A nanobody against a polymerase beta nucleotidyltransferase domain-containing protein from the Patescibacteria group

Target: MSKLEKAFNLLTPKLSEAERAERMAIAVSVAQGLVNDPEWSGWITGIYVFGSTVKGKARKGSDIDLAIRTKQDFFFGMDFSFNHHRLSEDIEAAKAQLGINPKLKINPQIVAESWLANPDGQNNAEFLKELLETGILIYEK

Starting nanobody (both chains numbered sequentially): QVQLQESGGGLVQAGGSLRLSCAASGNSFSLYVMGWYRQAPGKEREFVAAIIGERYTLYADSVKGRFTISRDNAKNTVYLQMNSLKPEDTAVYYCASVPWKYWGQGTQVTVSS

Predicted structure:
């Protein structure tokens, strides 16, 4: 943890349990928007909340981290950066439609179903194992 | 369209127990995060407990260890088991759902000394 991150943590209080419940509710509401959107509804198979929110380490400035589980063929021959950007834009639109504070960042992370079925075969195996261990599944097709 | 109806409130002596119920109807997203809040006379409504999905639970510090939130998804019902009740737990208890837009009408809990 850098000196700047340590200083930020000292100045920014941790979320109360009430605030964590509200963040989970926000995540679920945004997830509903994504899975009801025809652009994504055919491809999304699950959504998890992970990271500091679920580990009890979130602070008022922390992001809400979502893992968007998708069919493998959705991203065949894909640019993941392009799809991350598209998802981020749609998340910002959903936040706006729901009246959610625009400064509250919701960071999507795209994960293929096949990666979660065989985490040890992937370059990001440790992230995938942690997601399966500690992530909270908030949508499953 | 979410509908929430609390029951189970009443008068109880300090140290006693009550179980509140919240009968809920709505879509699976709206009912995925369910919570209990309470409001004592002259005070702002405060968070008590939440349940996310089937098992992930959060509690206010003031009730941790004494209160347990649970749900029965087959009945679309959320429960709040309140043990070791204290006079300061006296309040109207409200069931709520995500994003805390849907509230029940409340049930009175009164804890006498």
């Amino acid at each position: 943890m850098s000196k700047l991150e340590k200083a930020f943590n000292l100045l920014t209080p941790k979320l109360s349990e009430a605030e964590r419940a509200e963040r989970m509710a926000i995540a679920v509401s945004v997830a509903q928007g994504l899975v009801n959107d025809p652009e994504w509804s055919g491809w999304i198979t699950g959504i998890y909340v992970f990271g500091s929110t679920v580990k009890g380490k979130a602070r008022k400035g922390s992001d809400i981290d979502l893992a968007i589980r998708t069919k493998q063929d959705f991203f065949f021959g894909m640019d993941f950066s392009f799809n991350h950007h598209r998802l981020s834009e749609d998340i910002e639109a959903a936040k706006a439609q729901l009246g959610i504070n625009p400064k509250l960042k919701i960071n999507p992370q795209i994960v293929a179903e096949s990666w979660l079925a065989n985490p040890d075969g992937q370059n990001n195996a440790e992230f995938l194992k942690e997601l399966l261990e500690t992530g909270i599944l908030i949508y499953e097709k | 369209q979410v509908q929430l109806q609390e029951s189970g409130g009443g008068l109880v002596q300090a140290g006693g127990s009550l179980r509140l119920s919240c009968a809920a109807s709505g879509n699976s997203f709206s009912l995925y995060v369910m919570g209990w809040y309470r409001q004592a006379p002259g005070k702002e409504r405060e968070f008590v407990a939440a349940i996310i999905g089937e098992r992930y639970t959060l509690y206010a510090d003031s009730v941790k260890g004494r209160f347990t939130i649970s749900r029965d998804n087959a009945k679309n019902t959320v429960y709040l088991q309140m043990n070791s009740l204290k006079p300061e737990d006296t309040a109207v208890y409200y069931c709520a759902s995500v994003p805390w837009k849907y509230w029940g009408q409340g049930t009175q809990v009164t804890v006498s000394s």

All structures and effects were computed by structure prediction, and none was measured.

1. F29I replaced a CDR1 phenylalanine that lay against target V28, Q32, V35 and Y139. The binder was predicted to hold the target more loosely than the starting design did. It could not be placed reliably, perhaps because isoleucine covered less of that patch than the ring had.

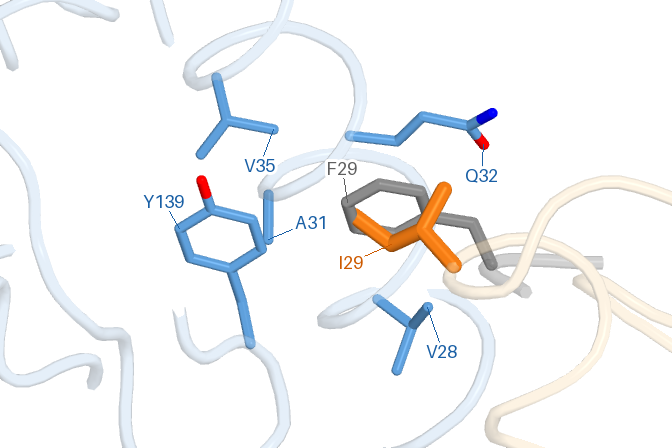
F29I near target V28, Q32, V35 and Y139, with the old side chain gray, the new one orange and target residues blue. Here and below, any dashes link polar atoms that lie close in one sampled model; only those that persist from model to model count as bonds in the text.

2. W100F shrank a CDR3 tryptophan that grazed target E22 and A25. Affinity was estimated to be close to that of the running best, which was retained. F100 made no lasting contact, and binder V33 left target A25. The tryptophan had apparently contributed little.

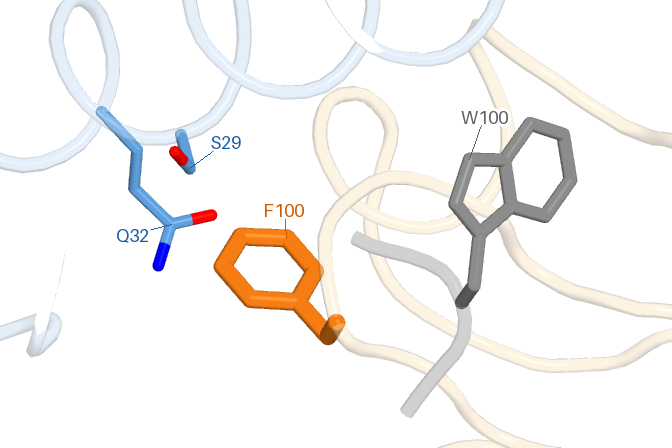
W100F with target S29 and Q32, the old binder overlaid on the new pose.

3. Y32P, E54P, L58M and V98I were combined. Binder Y32 had touched target V28 and I138 and hydrogen-bonded to the L137 backbone. Binder L58 had met target E17, R20 and A21, V98 had met target A25, and E54 had no regular partner. The variant was expected to bind less tightly than the running best. No dependable pose emerged. Two new prolines may have distorted the loops, although no substitution was isolated.

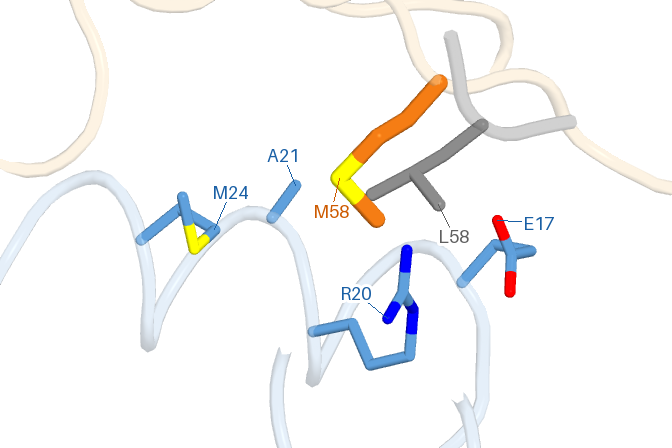
L58M beside target E17, R20, A21 and M24.

4. F29D, I52Y, Y59P and W100R altered residues that respectively contacted the target's V28–Y139 patch, rested on its M24, hydrogen-bonded through the backbone to its E17, and brushed its E22 and A25. Together they greatly impaired modelled binding and left the pose uncertain. Plausible causes included a charge against a largely nonpolar patch, crowding at target M24 and proline's lack of a backbone NH.

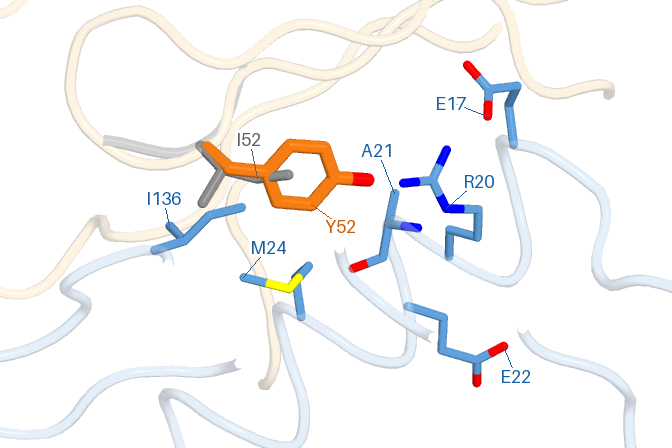
I52Y among target R20, A21, M24 and I136, with the variant overlaid on the earlier pose.

5. Y32L removed the ring that touched target V28 and I138, along with its hydrogen bond to the L137 backbone. The binder was predicted to track the running best closely, and the substitution was not kept. Leucine preserved both packing contacts, suggesting that the hydrogen bond was dispensable.

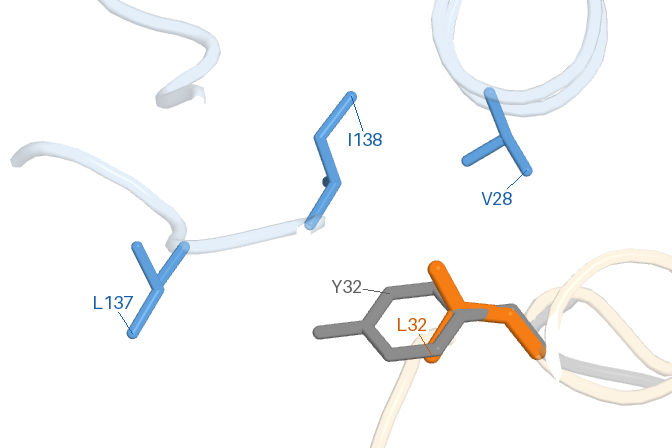
Y32L with target V28, L137 and I138.

6. F29Y, Y32E, Y56T and L58I changed both CDR1 aromatics beside target V28, the leucine over target E17, R20 and A21, and a CDR2 tyrosine. That tyrosine had touched target I136 and hydrogen-bonded to R20 and the V54 backbone. The model suggested that the set severely hindered recognition. The binder had no well-defined position. Glutamate probably suited the nonpolar surface poorly, and threonine may have been too short to replace tyrosine.

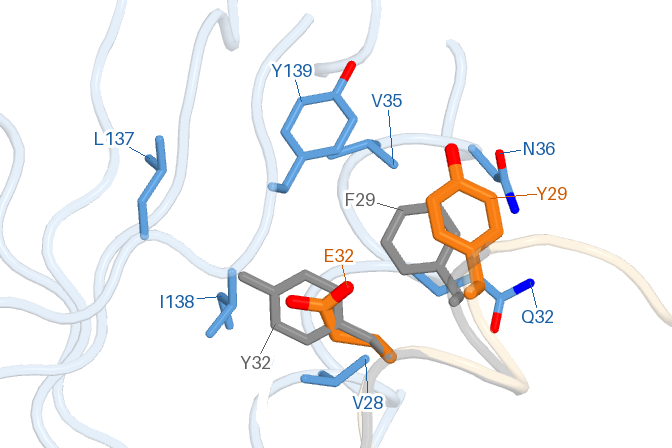
F29Y and Y32E near target V28, Q32, I138 and Y139, with the variant overlaid on the earlier pose.

7. F29I, V33A, G53T and W100F came together. Binder F29 had occupied the patch around target V28, V33 had touched target M24 and A25, W100 had grazed target E22 and A25, and G53 had no stable contact. The variant was predicted to hold the target far more tightly and became the running best. A33 kept target A25, T53 reached target I138, Y56 gained target M24, and F100 brushed target E22. Binder I29 and Y32 were left without steady contacts. Since F29I alone had been unfavorable and W100F neutral, V33A or G53T probably mattered, perhaps by letting the binder settle toward CDR2. Neither was tested singly.

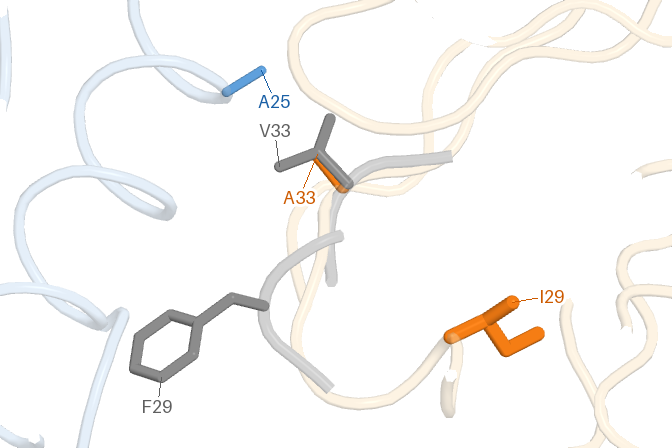
F29I and V33A with target A25, the old binder overlaid on the new pose.

8. L58M and V98P replaced a CDR2 leucine on target R20 and A21 and a CDR3 valine on target A25. Estimated affinity exceeded that of the running best, and both were carried forward. M58 kept leucine's partners and added target M24, P98 skimmed target S29, and binder Y32 gained target Q32. Methionine's flexible reach may have improved packing, or proline may have steadied CDR3.

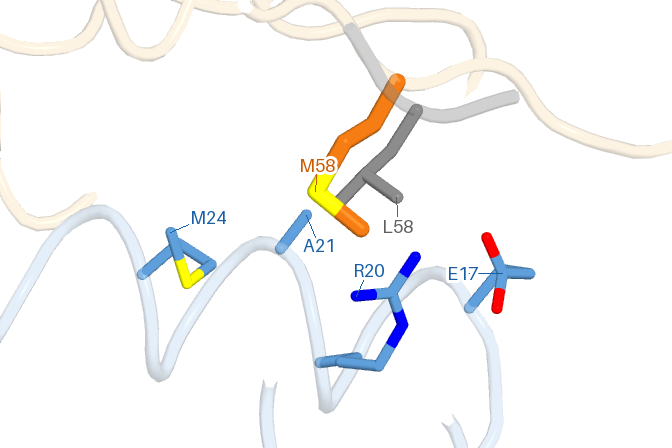
L58M with target E17, R20, A21 and M24.

9. S28P changed a CDR1 serine with no persistent target contact. The variant was expected to bind more tightly and became the running best. Proline made no contact either, so packing did not explain the gain. It may have stiffened the loop in a useful shape.

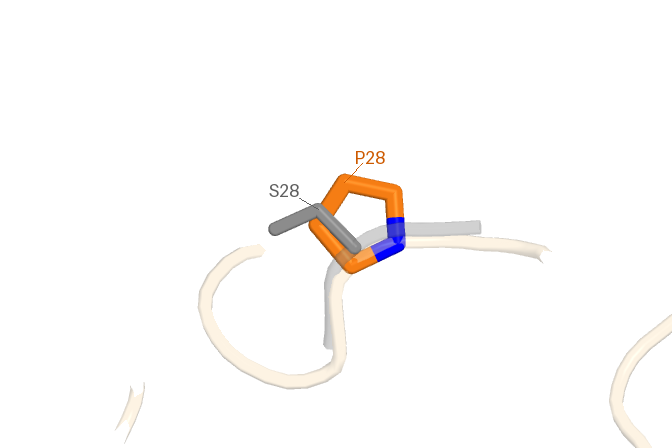
S28P, with no target residue close enough to draw.

10. Y32L and R55S replaced a tyrosine now resting on target S29 and Q32 and a CDR2 arginine without a steady partner. The pair left computed binding essentially unchanged and was not adopted. L32 lightly touched target V28 and S29, while S55 stayed free. Position 32 again appeared not to need a ring.

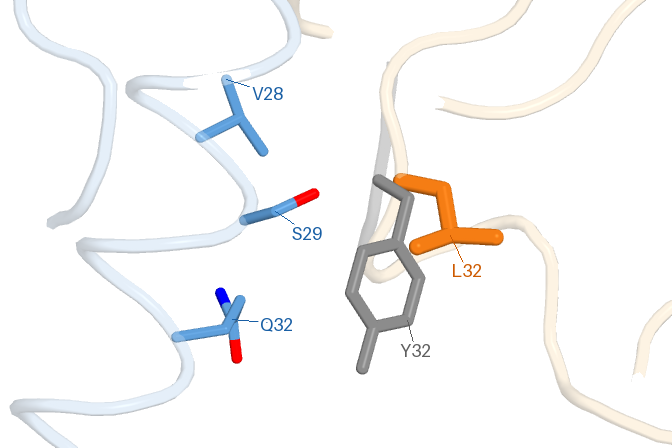
Y32L beside target V28, S29 and Q32.

11. Y32P and K101D changed the same tyrosine and a CDR3 lysine that grazed target G99. The binder was predicted to fall far short of the running best. P32 met target V28, and D101 made no lasting contact. Binder L31, P99 and F100 lost target Q32, I100 and A21, respectively. A constrained CDR1 backbone or the charge reversal could have unsettled both loops.

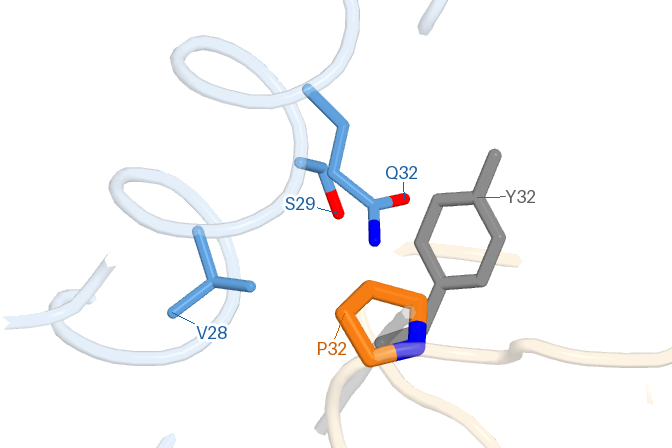
Y32P with target V28, S29 and Q32.

12. S30L enlarged a CDR1 serine that had no regular target partner. The model suggested poorer recognition, and the running best stood. L30 reached target L98, while binder I29 gained target Q32 and L98 and a backbone hydrogen bond to S29. However, binder L31, Y32 and P99 lost target Q32, S29 and I100, respectively. The new contacts apparently displaced more useful ones.

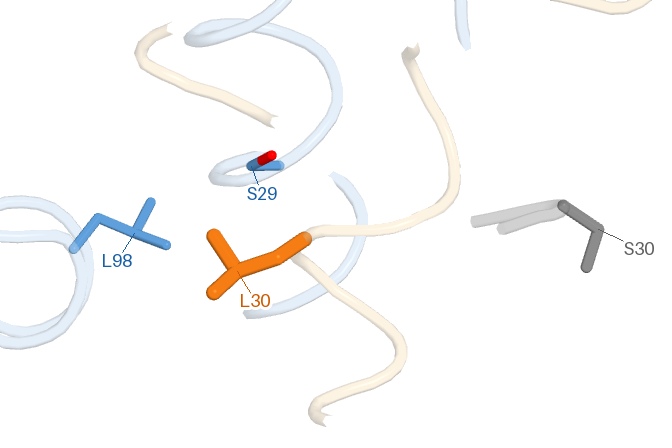
S30L with target S29 and L98, the old binder overlaid on the new pose.

13. P99A and K101N replaced CDR3 residues that lay against target I100 and brushed target G99, respectively. The variant was predicted to hold the target much more loosely than the running best. A99 touched target A25 instead, and N101 had no steady partner. Binder F100 lost target A21 and E22, and Y32 lost target S29. Proline may have positioned the neighboring ring, although loss of the lysine could also have contributed.

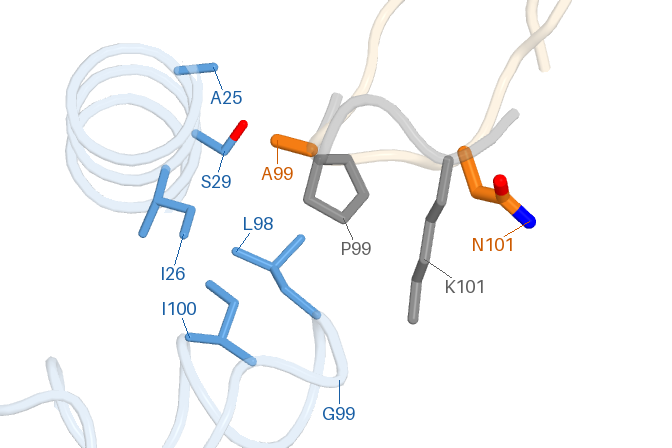
P99A and K101N near target A25, L98, G99 and I100.

14. Y59G removed a CDR2 side chain at a position that only skimmed target E17. Estimated affinity stayed near that of the running best, which was retained. Glycine kept the faint contact, suggesting that the ring added little.

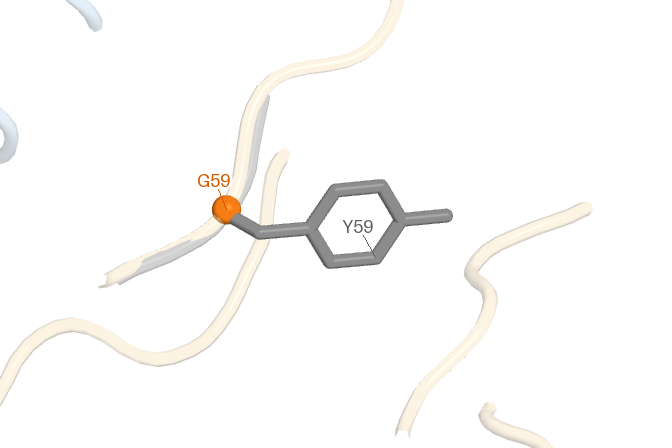
Y59G, with no target residue close enough to draw.

15. I29F, T53G and F100W restored three starting residues, alongside Y32R. Binder I29 had been free, T53 had touched target I138, F100 had covered target A21, E22 and A25, and Y32 had met target S29 and Q32. The variant was expected to bind far less tightly than the running best. The pose shifted. F29 regained target Q32 and Y139, R32 and G53 grazed target I138 and L137, respectively, and W100 touched target A25 and hydrogen-bonded to the A21 backbone. Binder A33 moved from target A25 to V28, and P99 lost target I100. The larger rings may have favored a poorer fit, but the effects of arginine and glycine could not be separated from theirs.

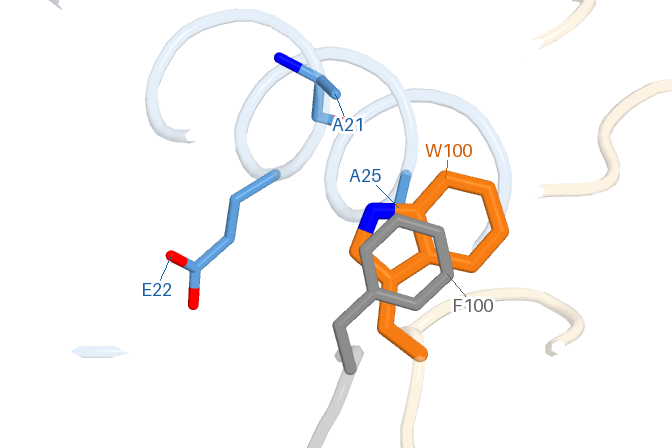
F100W beside target A21, E22 and A25.

16. R55F, Y56I, P99D and F100Y were combined. Binder R55 had no steady partner, Y56 had touched target M24 and I136, P99 had met target I100, and F100 had covered target A21, E22 and A25. The substitutions sharply impaired predicted binding, and no reliable pose was found. Losing the CDR2 tyrosine or placing aspartate beside the target's nonpolar I100 might have been responsible.

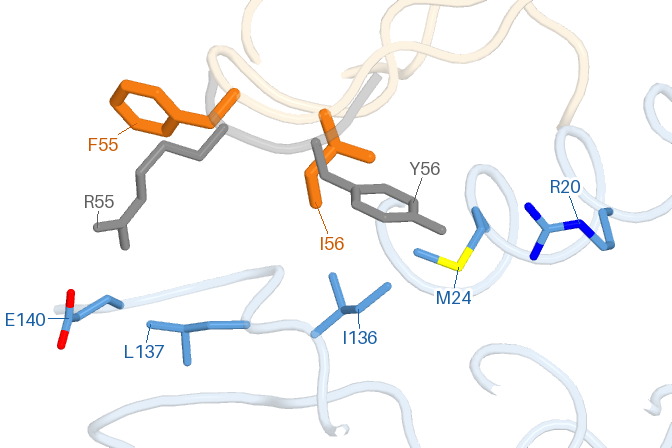
Y56I and R55F near target R20, M24, I136 and L137.

Variant 9 was the best overall, carrying S28P, F29I, V33A, G53T, L58M, V98P and W100F. Its interface was modelled with confidence, and it was predicted to bind far better than the starting design.

Final nanobody: QVQLQESGGGLVQAGGSLRLSCAASGNPISLYAMGWYRQAPGKEREFVAAIITERYTMYADSVKGRFTISRDNAKNTVYLQMNSLKPEDTAVYYCASPPFKYWGQGTQVTVSS

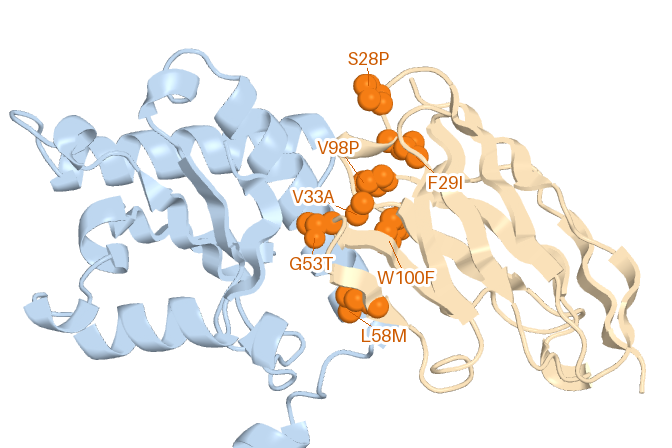
The final complex, with the target pale blue, the binder pale orange and substituted side chains shown as orange spheres.

The predictions favored largely nonpolar packing along the target helix spanning E17 to Q32. Binder F47 covered target E17, A18 and A21, while I52, Y56 and flexible M58 gathered around target M24. Small A33 and aromatic F100 shared target A25. On the flanks, binder T53 and Y56 reached the target strand at I138 and I136, P99 met target I100, and L31 and Y32 met target Q32. Proline was favored at binder position 28 and, together with M58, at 98. Position 32 accepted tyrosine or leucine, and positions 55 and 59 tolerated smaller residues.

The predictions disfavored leucine at binder position 30. They also disfavored every variant with proline or a charge at 32, or a replacement for Y56, P99 or K101, although those substitutions were only tested in combination. Preserving the fit across all three loops appeared more valuable than adding individual contacts.